Nanobody variants against a DUF465 domain-containing protein

A single tryptophan, the only one in the target sequence, sat in a helix among leucines and charged residues. The target was a DUF465 domain-containing protein from Desulfovibrionales, possibly one domain of it, and the binder was a 125-residue nanobody. All structures and outcomes here came from a prediction model, and real binding may differ.

Target sequence: MEQYELDLITKYGDQDPQIKELWEEHLSLERELERFANKPFLSPQEESQMKEIKKRKLAGKSKLQDLLEEYRKREA

Starting nanobody: DVQLVESGGGSVQAGGSLRLSCAASGKTWLINIMGWFRQAPGKEREGVAAGITGSGSTYYADSVKGRFTVSLDNAENTVYLQMNSLKPEDTALYYCAAAVSASGSHLNAHDYNYWGQGTQVTVSS

Backbone model:
């Protein structure tokens, strides 16, 4: 996430529930990934879980960026 | 916007203990990590301990492992640093900090977005 995107989340997240919800999901997915960061070796099942979490994180980030772009245009 | 207020600093003899507190207020839903940093005169600010909000995972500098414990109270948006077996080398200004992302190092000051004013810890021989 770029600093400008974080600034928009900070500014509009309290008044746009969709921004806040996507941000909170982003944090939740980052916390889930921390379970795998401390392991030097992952089972095939753990690798699959990690990849699915990363996929969800990327999709959520893309949706959040689309919402933030609308706010960025209004400020330009 | 997040505000951080530290408390609990003071003077103690070597071998003693202190407990630091840091209360977060404002848009605390932004916060992913809360941590403690310290800076002694003439030295660079260094990471001491950090905790991930929600999960409670903790990280420590090698110099404090086994002596310091970081803990989080998510309901009160407060992070604590229990400092035991204090040494004169622990003398520093201790800062509370918060980060909105876990993508960087947990103990790298440059990855932290919000900072407190600091609380002084002095450890006498």
């Amino acid at each position: 996430m770029e600093q400008y995107e974080l600034d928009l989340i900070t500014k509009y997240g309290d008044q746009d529930p969709q921004i806040k919800e996507l941000w909170e999901e982003h944090l939740s997915l980052e916390r889930e990934l921390e379970r795998f960061a401390n392991k030097p070796f992952l089972s095939p099942q753990e690798e699959s879980q990690m990849k699915e979490i990363k996929k969800r994180k990327l999709a959520g980030k893309s949706k959040l960026q689309d919402l933030l772009e609308e706010y960025r245009k209004r400020e330009a | 916007d997040v505000q951080l207020v530290e408390s609990g600093g003071g003077s103690v003899q070597a071998g003693g203990s202190l407990r630091l507190s840091c209360a977060a207020s404002g848009k605390t839903w932004l916060i992913n990590i809360m941590g403690w940093f310290r800076q002694a005169p003439g030295k660079e600010r260094e990471g001491v301990a950090a905790g991930i909000t929600g999960s409670g995972s903790t990280y420590y500098a090698d110099s404090v492992k086994g002596r310091f414990t970081v803990s989080l109270d998510n309901a009160e948006n407060t992070v604590y640093l229990q400092m035991n077996s204090l040494k004169p080398e622990d003398t520093a200004l201790y800062y509370c900090a918060a980060a909105v992302s876990a993508s960087g190092s947990h103990l790298n000051a440059h990855d932290y977005n919000y900072w407190g004013q600091g609380t002084q810890v002095t450890v006498s021989s």

Residues were numbered sequentially along each chain, without an antibody scheme. Every mutation was in the nanobody, and each variant was compared with the working design, the best one up to that point.

The first variant carried p.Val100Met in CDR3. Val100 had no assignable contacts, because the starting nanobody could not be placed reliably on the target. Computed binding went up sharply, and this became the working design. Met100 lay against target Leu6, Ile9 and Trp23, suggesting that a long, flexible, nonpolar side chain reached a hydrophobic patch that valine could not fill.

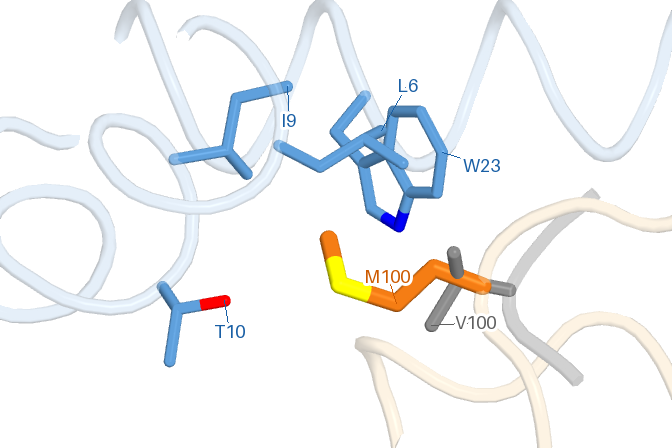
Mutation p.Val100Met, with the old side chain gray, the new one orange, and target Leu6, Ile9, Thr10 and Trp23 blue. In every panel, a dashed line is a polar contact in that particular model; the text goes by what most predictions agree on, which may be fewer bonds.

In CDR2, p.Gly54Asp replaced a glycine that only grazed target Arg31. Computed binding was essentially unchanged, so the mutation was dropped. Asp54 rested on Arg31 and formed a salt bridge with it. The cost of stripping water from both charges may have cancelled the attraction.

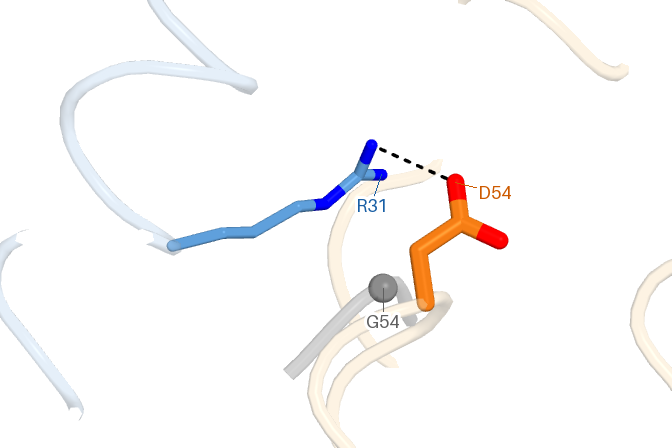
Mutation p.Gly54Asp beside target Arg31.

The CDR1 mutation p.Leu30Ser removed a side chain that leaned on target Thr10, at a position whose backbone hydrogen-bonded to target Trp23. The variant was predicted to bind worse. Ser30 kept the backbone bond but left Thr10, which binder Lys27 and Met100 now touched. Lys27 stopped packing on target Asp14, and binder Asn32 lost a hydrogen bond to target Glu30. Leucine's bulk probably helped seat the loop.

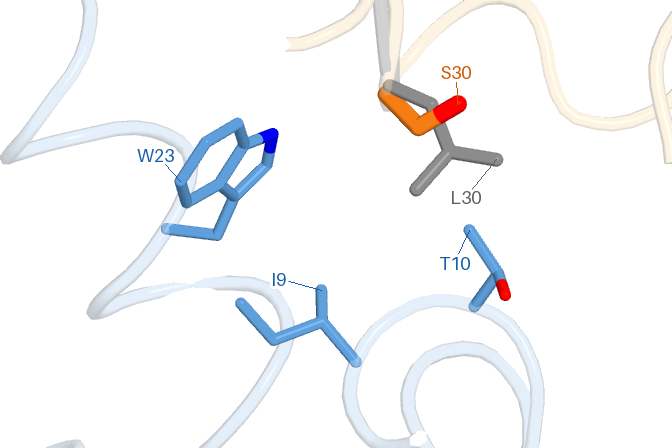
Mutation p.Leu30Ser with target Ile9, Thr10 and Trp23.

Two mutations, p.Trp29Tyr and p.Met100Phe, came together. In CDR1, Trp29 had covered target Ile9, Gly13, Asp14, Lys20 and Trp23 and hydrogen-bonded to Asp14, while Met100 had occupied the Leu6, Ile9 and Trp23 patch. Computed binding went down steeply, and no reliable pose remained. Tyrosine might have covered too little surface, or phenylalanine might have been too rigid; the pairing left this open.

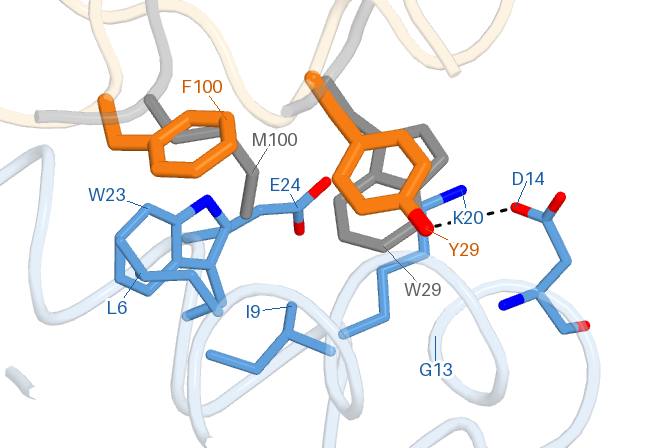
Mutations p.Trp29Tyr and p.Met100Phe with target Leu6, Ile9, Gly13, Asp14, Lys20, Trp23 and Glu24.

With p.Tyr114Asn, CDR3 gave up a ring that brushed target Thr10. The variant was level with the working design by the score and was not kept. Asn114 made no lasting target contact, so the tyrosine had apparently contributed little.

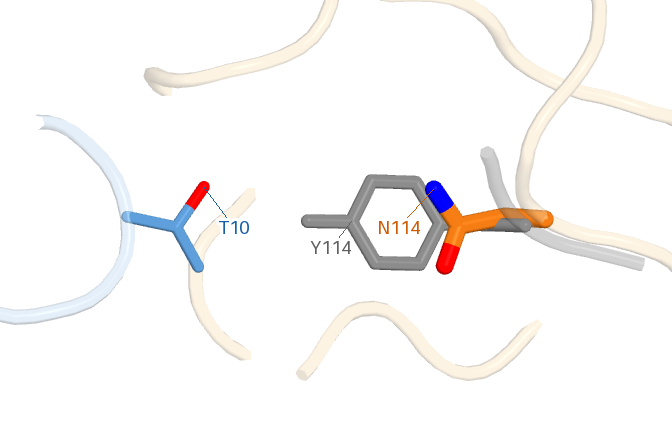
Mutation p.Tyr114Asn near target Thr10.

The pair p.Gly54Ala and p.Ser57Ala altered CDR2 residues in light contact with target Arg31 and Glu34, respectively. Together they were expected to hurt binding. Ala54 settled against Arg31, while Ala57 had no consistent partner. Lost backbone freedom at 54 or lost contact at 57 could have been responsible.

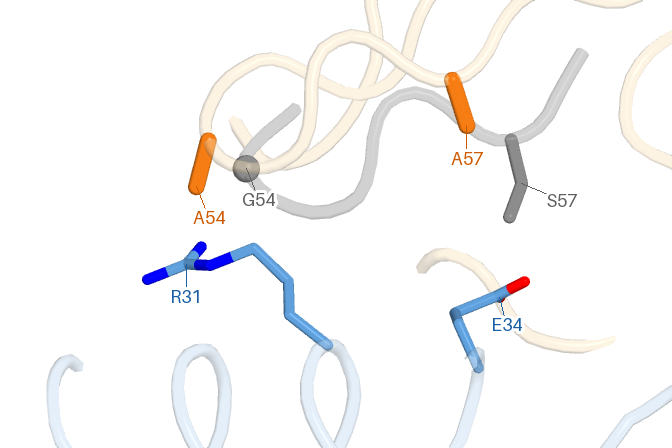
Mutations p.Gly54Ala and p.Ser57Ala with target Arg31 and Glu34.

Next, p.Ile52Leu moved the branch point of a CDR2 side chain that just reached target Arg31. The result was inferior by the score. Leu52 lay against target Glu34 instead. The contacts did not explain the decline, though isoleucine's shape may have supported the loop better.

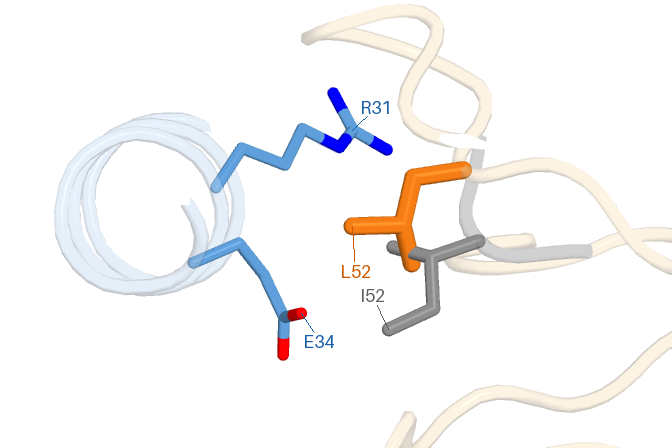
Mutation p.Ile52Leu with target Arg31 and Glu34.

In CDR3, p.Ser101Asn and p.Tyr114Gln replaced residues that skimmed target Leu6 and Thr10, respectively. Computed binding held steady, and neither was retained. Asn101 grazed target Met1 and Leu6, and Gln114 had no stable contact. Binder Ser55 and Ser57 took over from binder Tyr59 in hydrogen-bonding to target Glu34, possibly an even trade.

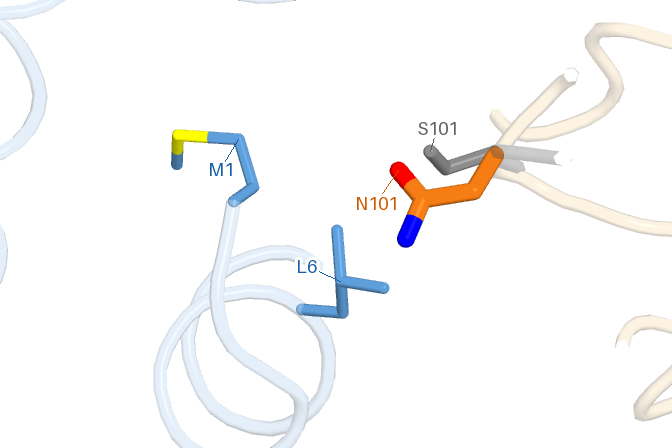
Mutation p.Ser101Asn with target Met1 and Leu6.

The mutation p.Met100Leu put a branched side chain where methionine had met target Leu6, Ile9 and Trp23. It was expected to hurt binding. Leu100 held on to Leu6 and Trp23 but lost Ile9. Nonpolar character alone seemed insufficient, and methionine's reach probably mattered too.

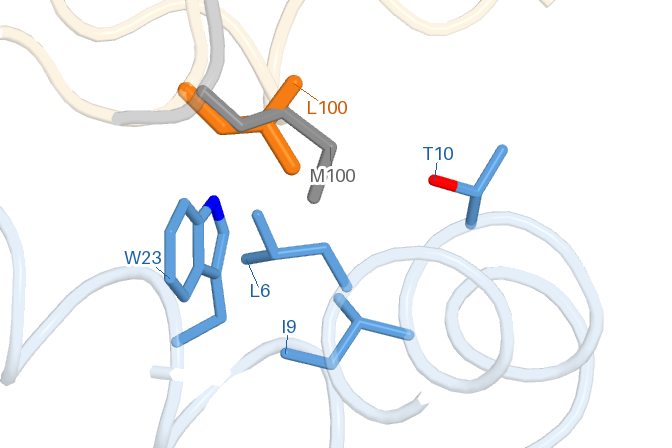
Mutation p.Met100Leu with target Leu6, Ile9, Thr10 and Trp23.

Another variant combined p.Thr53Gln in CDR2 with p.Asn113Asp in CDR3. Thr53 had hydrogen-bonded to target Arg31 through both backbone and side chain, and Asn113 had lightly touched target Gln3. The pair made no appreciable difference to computed binding and was set aside. Gln53 kept only the backbone bond, and Asp113 still grazed Gln3, so threonine's side-chain bond appeared dispensable in this combination.

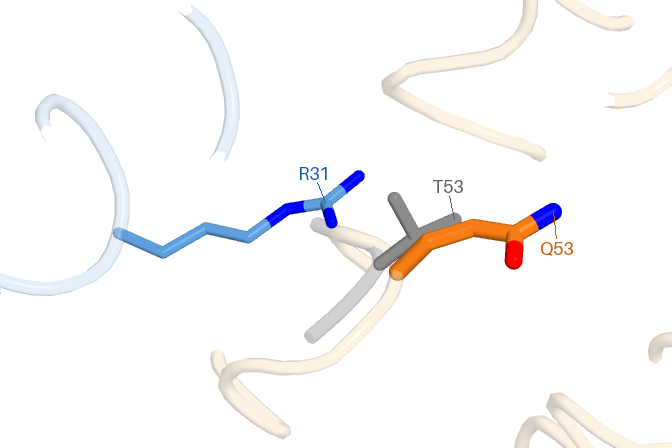
Mutation p.Thr53Gln beside target Arg31.

With p.Gly54Arg, a large cation replaced the glycine at the edge of target Arg31. Computed binding went down. Arg54 spread over target Leu27 and Arg31, and the hydrogen bond to target Glu34 passed from binder Tyr59 to Ser57. The bulky guanidinium group may have fitted poorly there, despite the added contact.

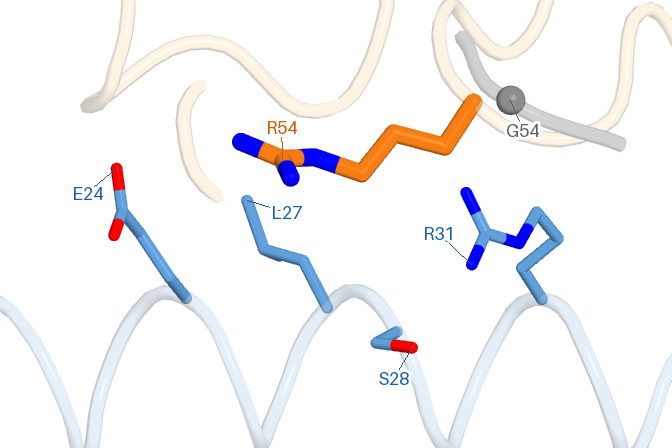
Mutation p.Gly54Arg with target Glu24, Leu27, Ser28 and Arg31.

In CDR1, p.Lys27Phe replaced a lysine that hydrogen-bonded to the backbone of target Thr10 and lay along target Asp14, forming a salt bridge. This variant was predicted to bind worse. Phe27 kept only the packing on Asp14, while binder Trp29 and Tyr59 lost their hydrogen bonds to target Asp14 and Glu34, respectively. A ring evidently could not supply the amino group that suited this polar spot.

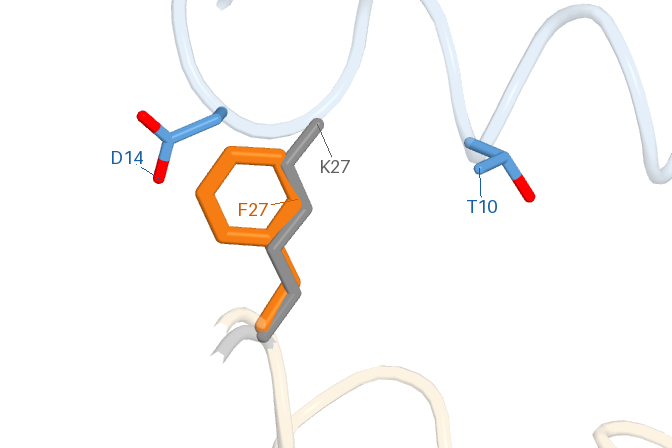
Mutation p.Lys27Phe with target Thr10 and Asp14.

The mutations p.Ile52Thr and p.Gly54Glu changed two residues that both brushed target Arg31. By the score, the combination was inferior. Thr52 grazed target Glu34, and Glu54 lay on Arg31 without a salt bridge. Binder Ser55 and Ser57 again replaced Tyr59 in bonding to Glu34. Lost nonpolar bulk at 52 was a plausible cause, though not an isolated one.

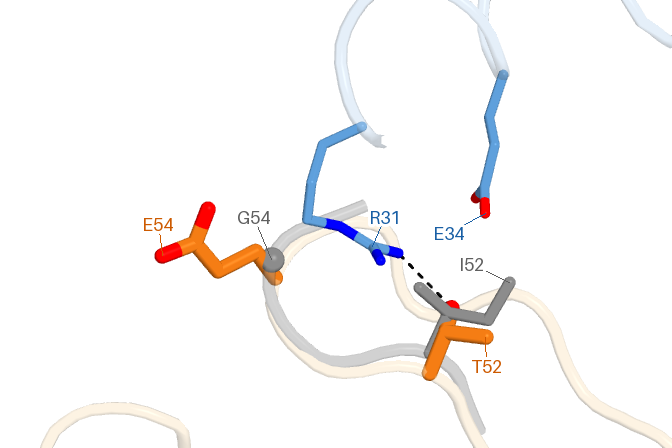
Mutations p.Ile52Thr and p.Gly54Glu with target Arg31 and Glu34.

Leucine entered CDR1 and CDR2 through p.Ile31Leu and p.Ser57Leu. The backbone of binder Ile31 had hydrogen-bonded to target Arg31, and Ser57 had just reached target Glu34. The variant was predicted to bind better, and both mutations joined the working design. Leu31 lost that bond and only skimmed target Leu27 and Arg31, Leu57 rested on Glu34, and binder Leu30 gained contact with target Ile9. Covering the glutamate's nonpolar stem may have helped, but neither mutation was tested alone.

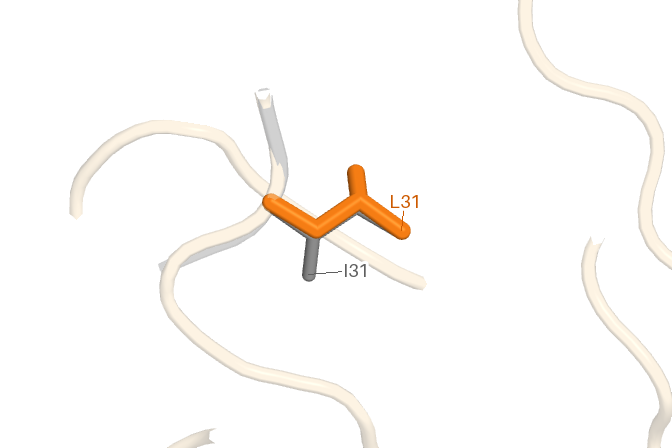
Mutation p.Ile31Leu, with no target residue near enough to draw.

On this background, p.Ile52Thr was paired with p.Gly54Arg. Ile52 now sat against target Arg31, which Gly54 still grazed. Computed binding went down. Thr52 made slight contact with target Glu34, Arg54 covered target Leu27 and Arg31, and binder Thr53 lost both hydrogen bonds to Arg31. That loss offered a likely reason, though either mutation could have caused it.

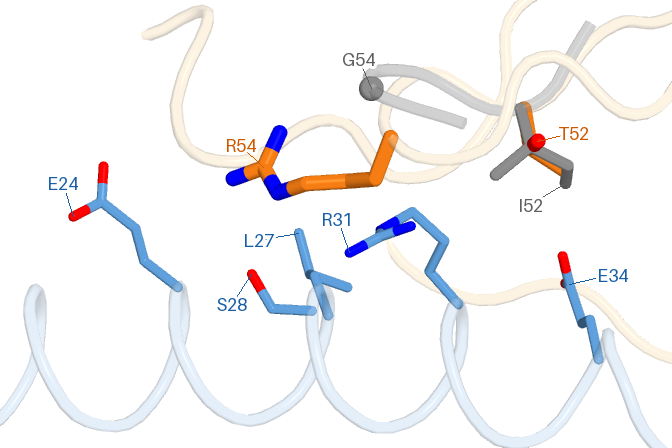
Mutations p.Gly54Arg and p.Ile52Thr with target Glu24, Leu27, Ser28, Arg31 and Glu34.

The mutation p.Leu57Asp put an acid where leucine had rested on target Glu34. It was expected to hurt binding. Asp57 hardly reached the glutamate, consistent with lost nonpolar cover and repulsion between like charges.

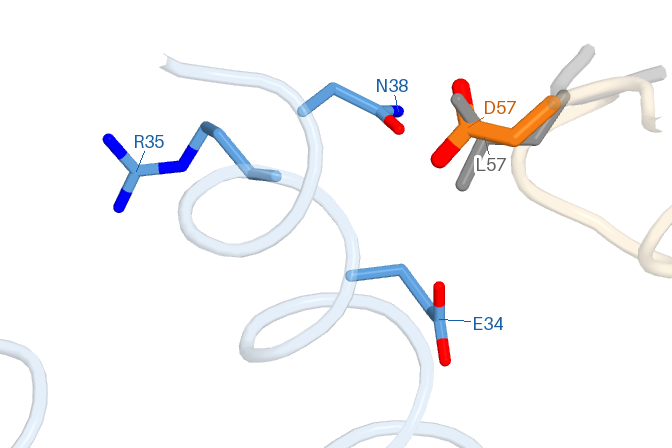
Mutation p.Leu57Asp with target Glu34, Arg35 and Asn38.

At the same position, p.Leu57Ile exchanged the leucine on target Glu34 for its isomer. The two were comparable by the score, and leucine stayed. Ile57 also lay against Glu34, suggesting that nonpolar bulk counted for more than exact branching.

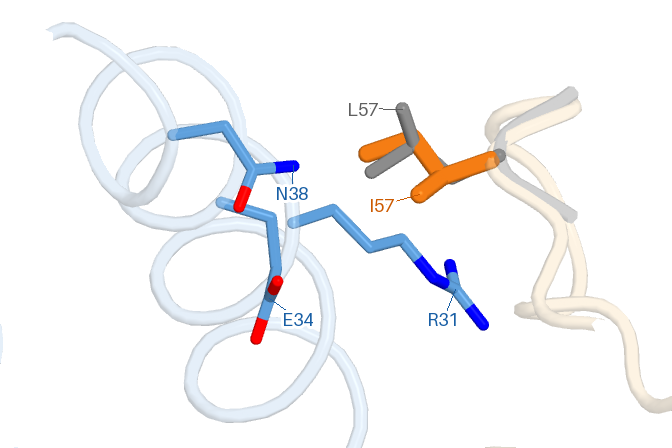
Mutation p.Leu57Ile with target Arg31, Glu34 and Asn38.

With p.Met100Gln, a polar side chain of similar length replaced the methionine on target Leu6, Ile9 and Trp23. The variant was predicted to bind far worse. Gln100 retained only Trp23, and binder Leu30 came away from Ile9. The amide was probably costly to bury in this hydrophobic patch.

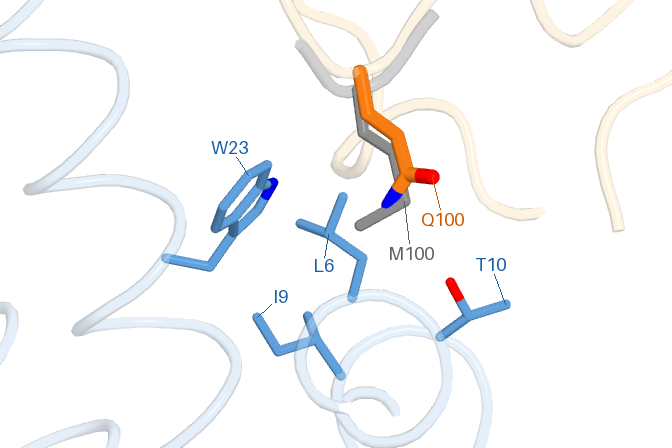
Mutation p.Met100Gln with target Leu6, Ile9, Thr10 and Trp23.

The mutation p.Gly54Lys placed a long, flexible side chain where glycine had skimmed target Arg31. Computed binding went up, and it was kept. Lys54 lay along Arg31, binder Ile52 gained packing on target Glu34, and binder Tyr59 gained a hydrogen bond to target Asn38. Charge alone could not explain this, since arginine had fared worse and aspartate had been neutral. The slimmer lysine may have let CDR2 settle more favorably.

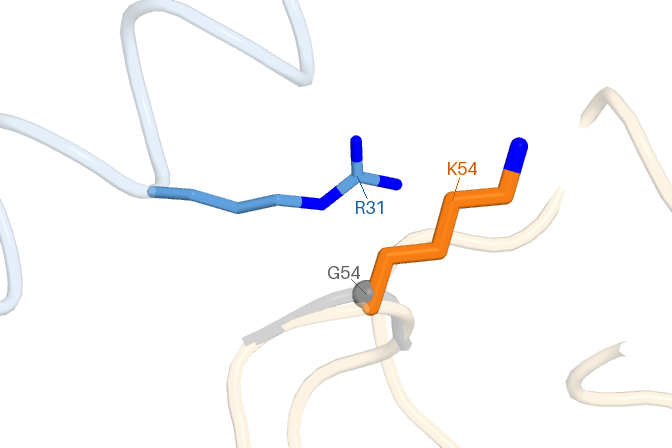
Mutation p.Gly54Lys beside target Arg31.

This variant was the best overall, carrying p.Ile31Leu, p.Gly54Lys, p.Ser57Leu and p.Val100Met. It had a confidently modelled interface and was predicted to bind far better than the start.

Final nanobody: DVQLVESGGGSVQAGGSLRLSCAASGKTWLLNIMGWFRQAPGKEREGVAAGITKSGLTYYADSVKGRFTVSLDNAENTVYLQMNSLKPEDTALYYCAAAMSASGSHLNAHDYNYWGQGTQVTVSS

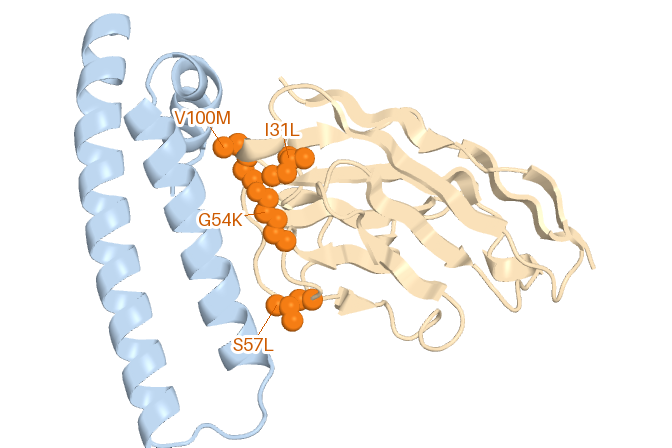
The final complex, with the target pale blue, the binder pale orange and the side chains that differ from the start as orange spheres.

The predictions favored a binder that covered two regions of this helical target. At the hydrophobic patch of target Leu6, Ile9 and Trp23, they preferred the long, flexible, nonpolar methionine at binder position 100, alongside a bulky leucine at 30. Binder Trp29 made broad contact there, although it was never changed alone. At the rim, binder Lys27 supplied an amino group for the polar spot at target Thr10 and Asp14.

At target Arg31, Glu34, Arg35 and Asn38, the predictions favored isoleucine at binder position 52, lysine at 54 and leucine or isoleucine at 57, lying along the stems of charged residues. Binder Thr53, Ser55, Tyr59 and His106 added hydrogen bonds in the final model. The predictions argued against a polar or shorter, branched side chain at 100, serine at 30, phenylalanine at 27, leucine at 52, arginine at 54 and aspartate at 57. A salt bridge to target Arg31 and the changes tried at peripheral binder positions 101, 113 and 114 brought no computed gain.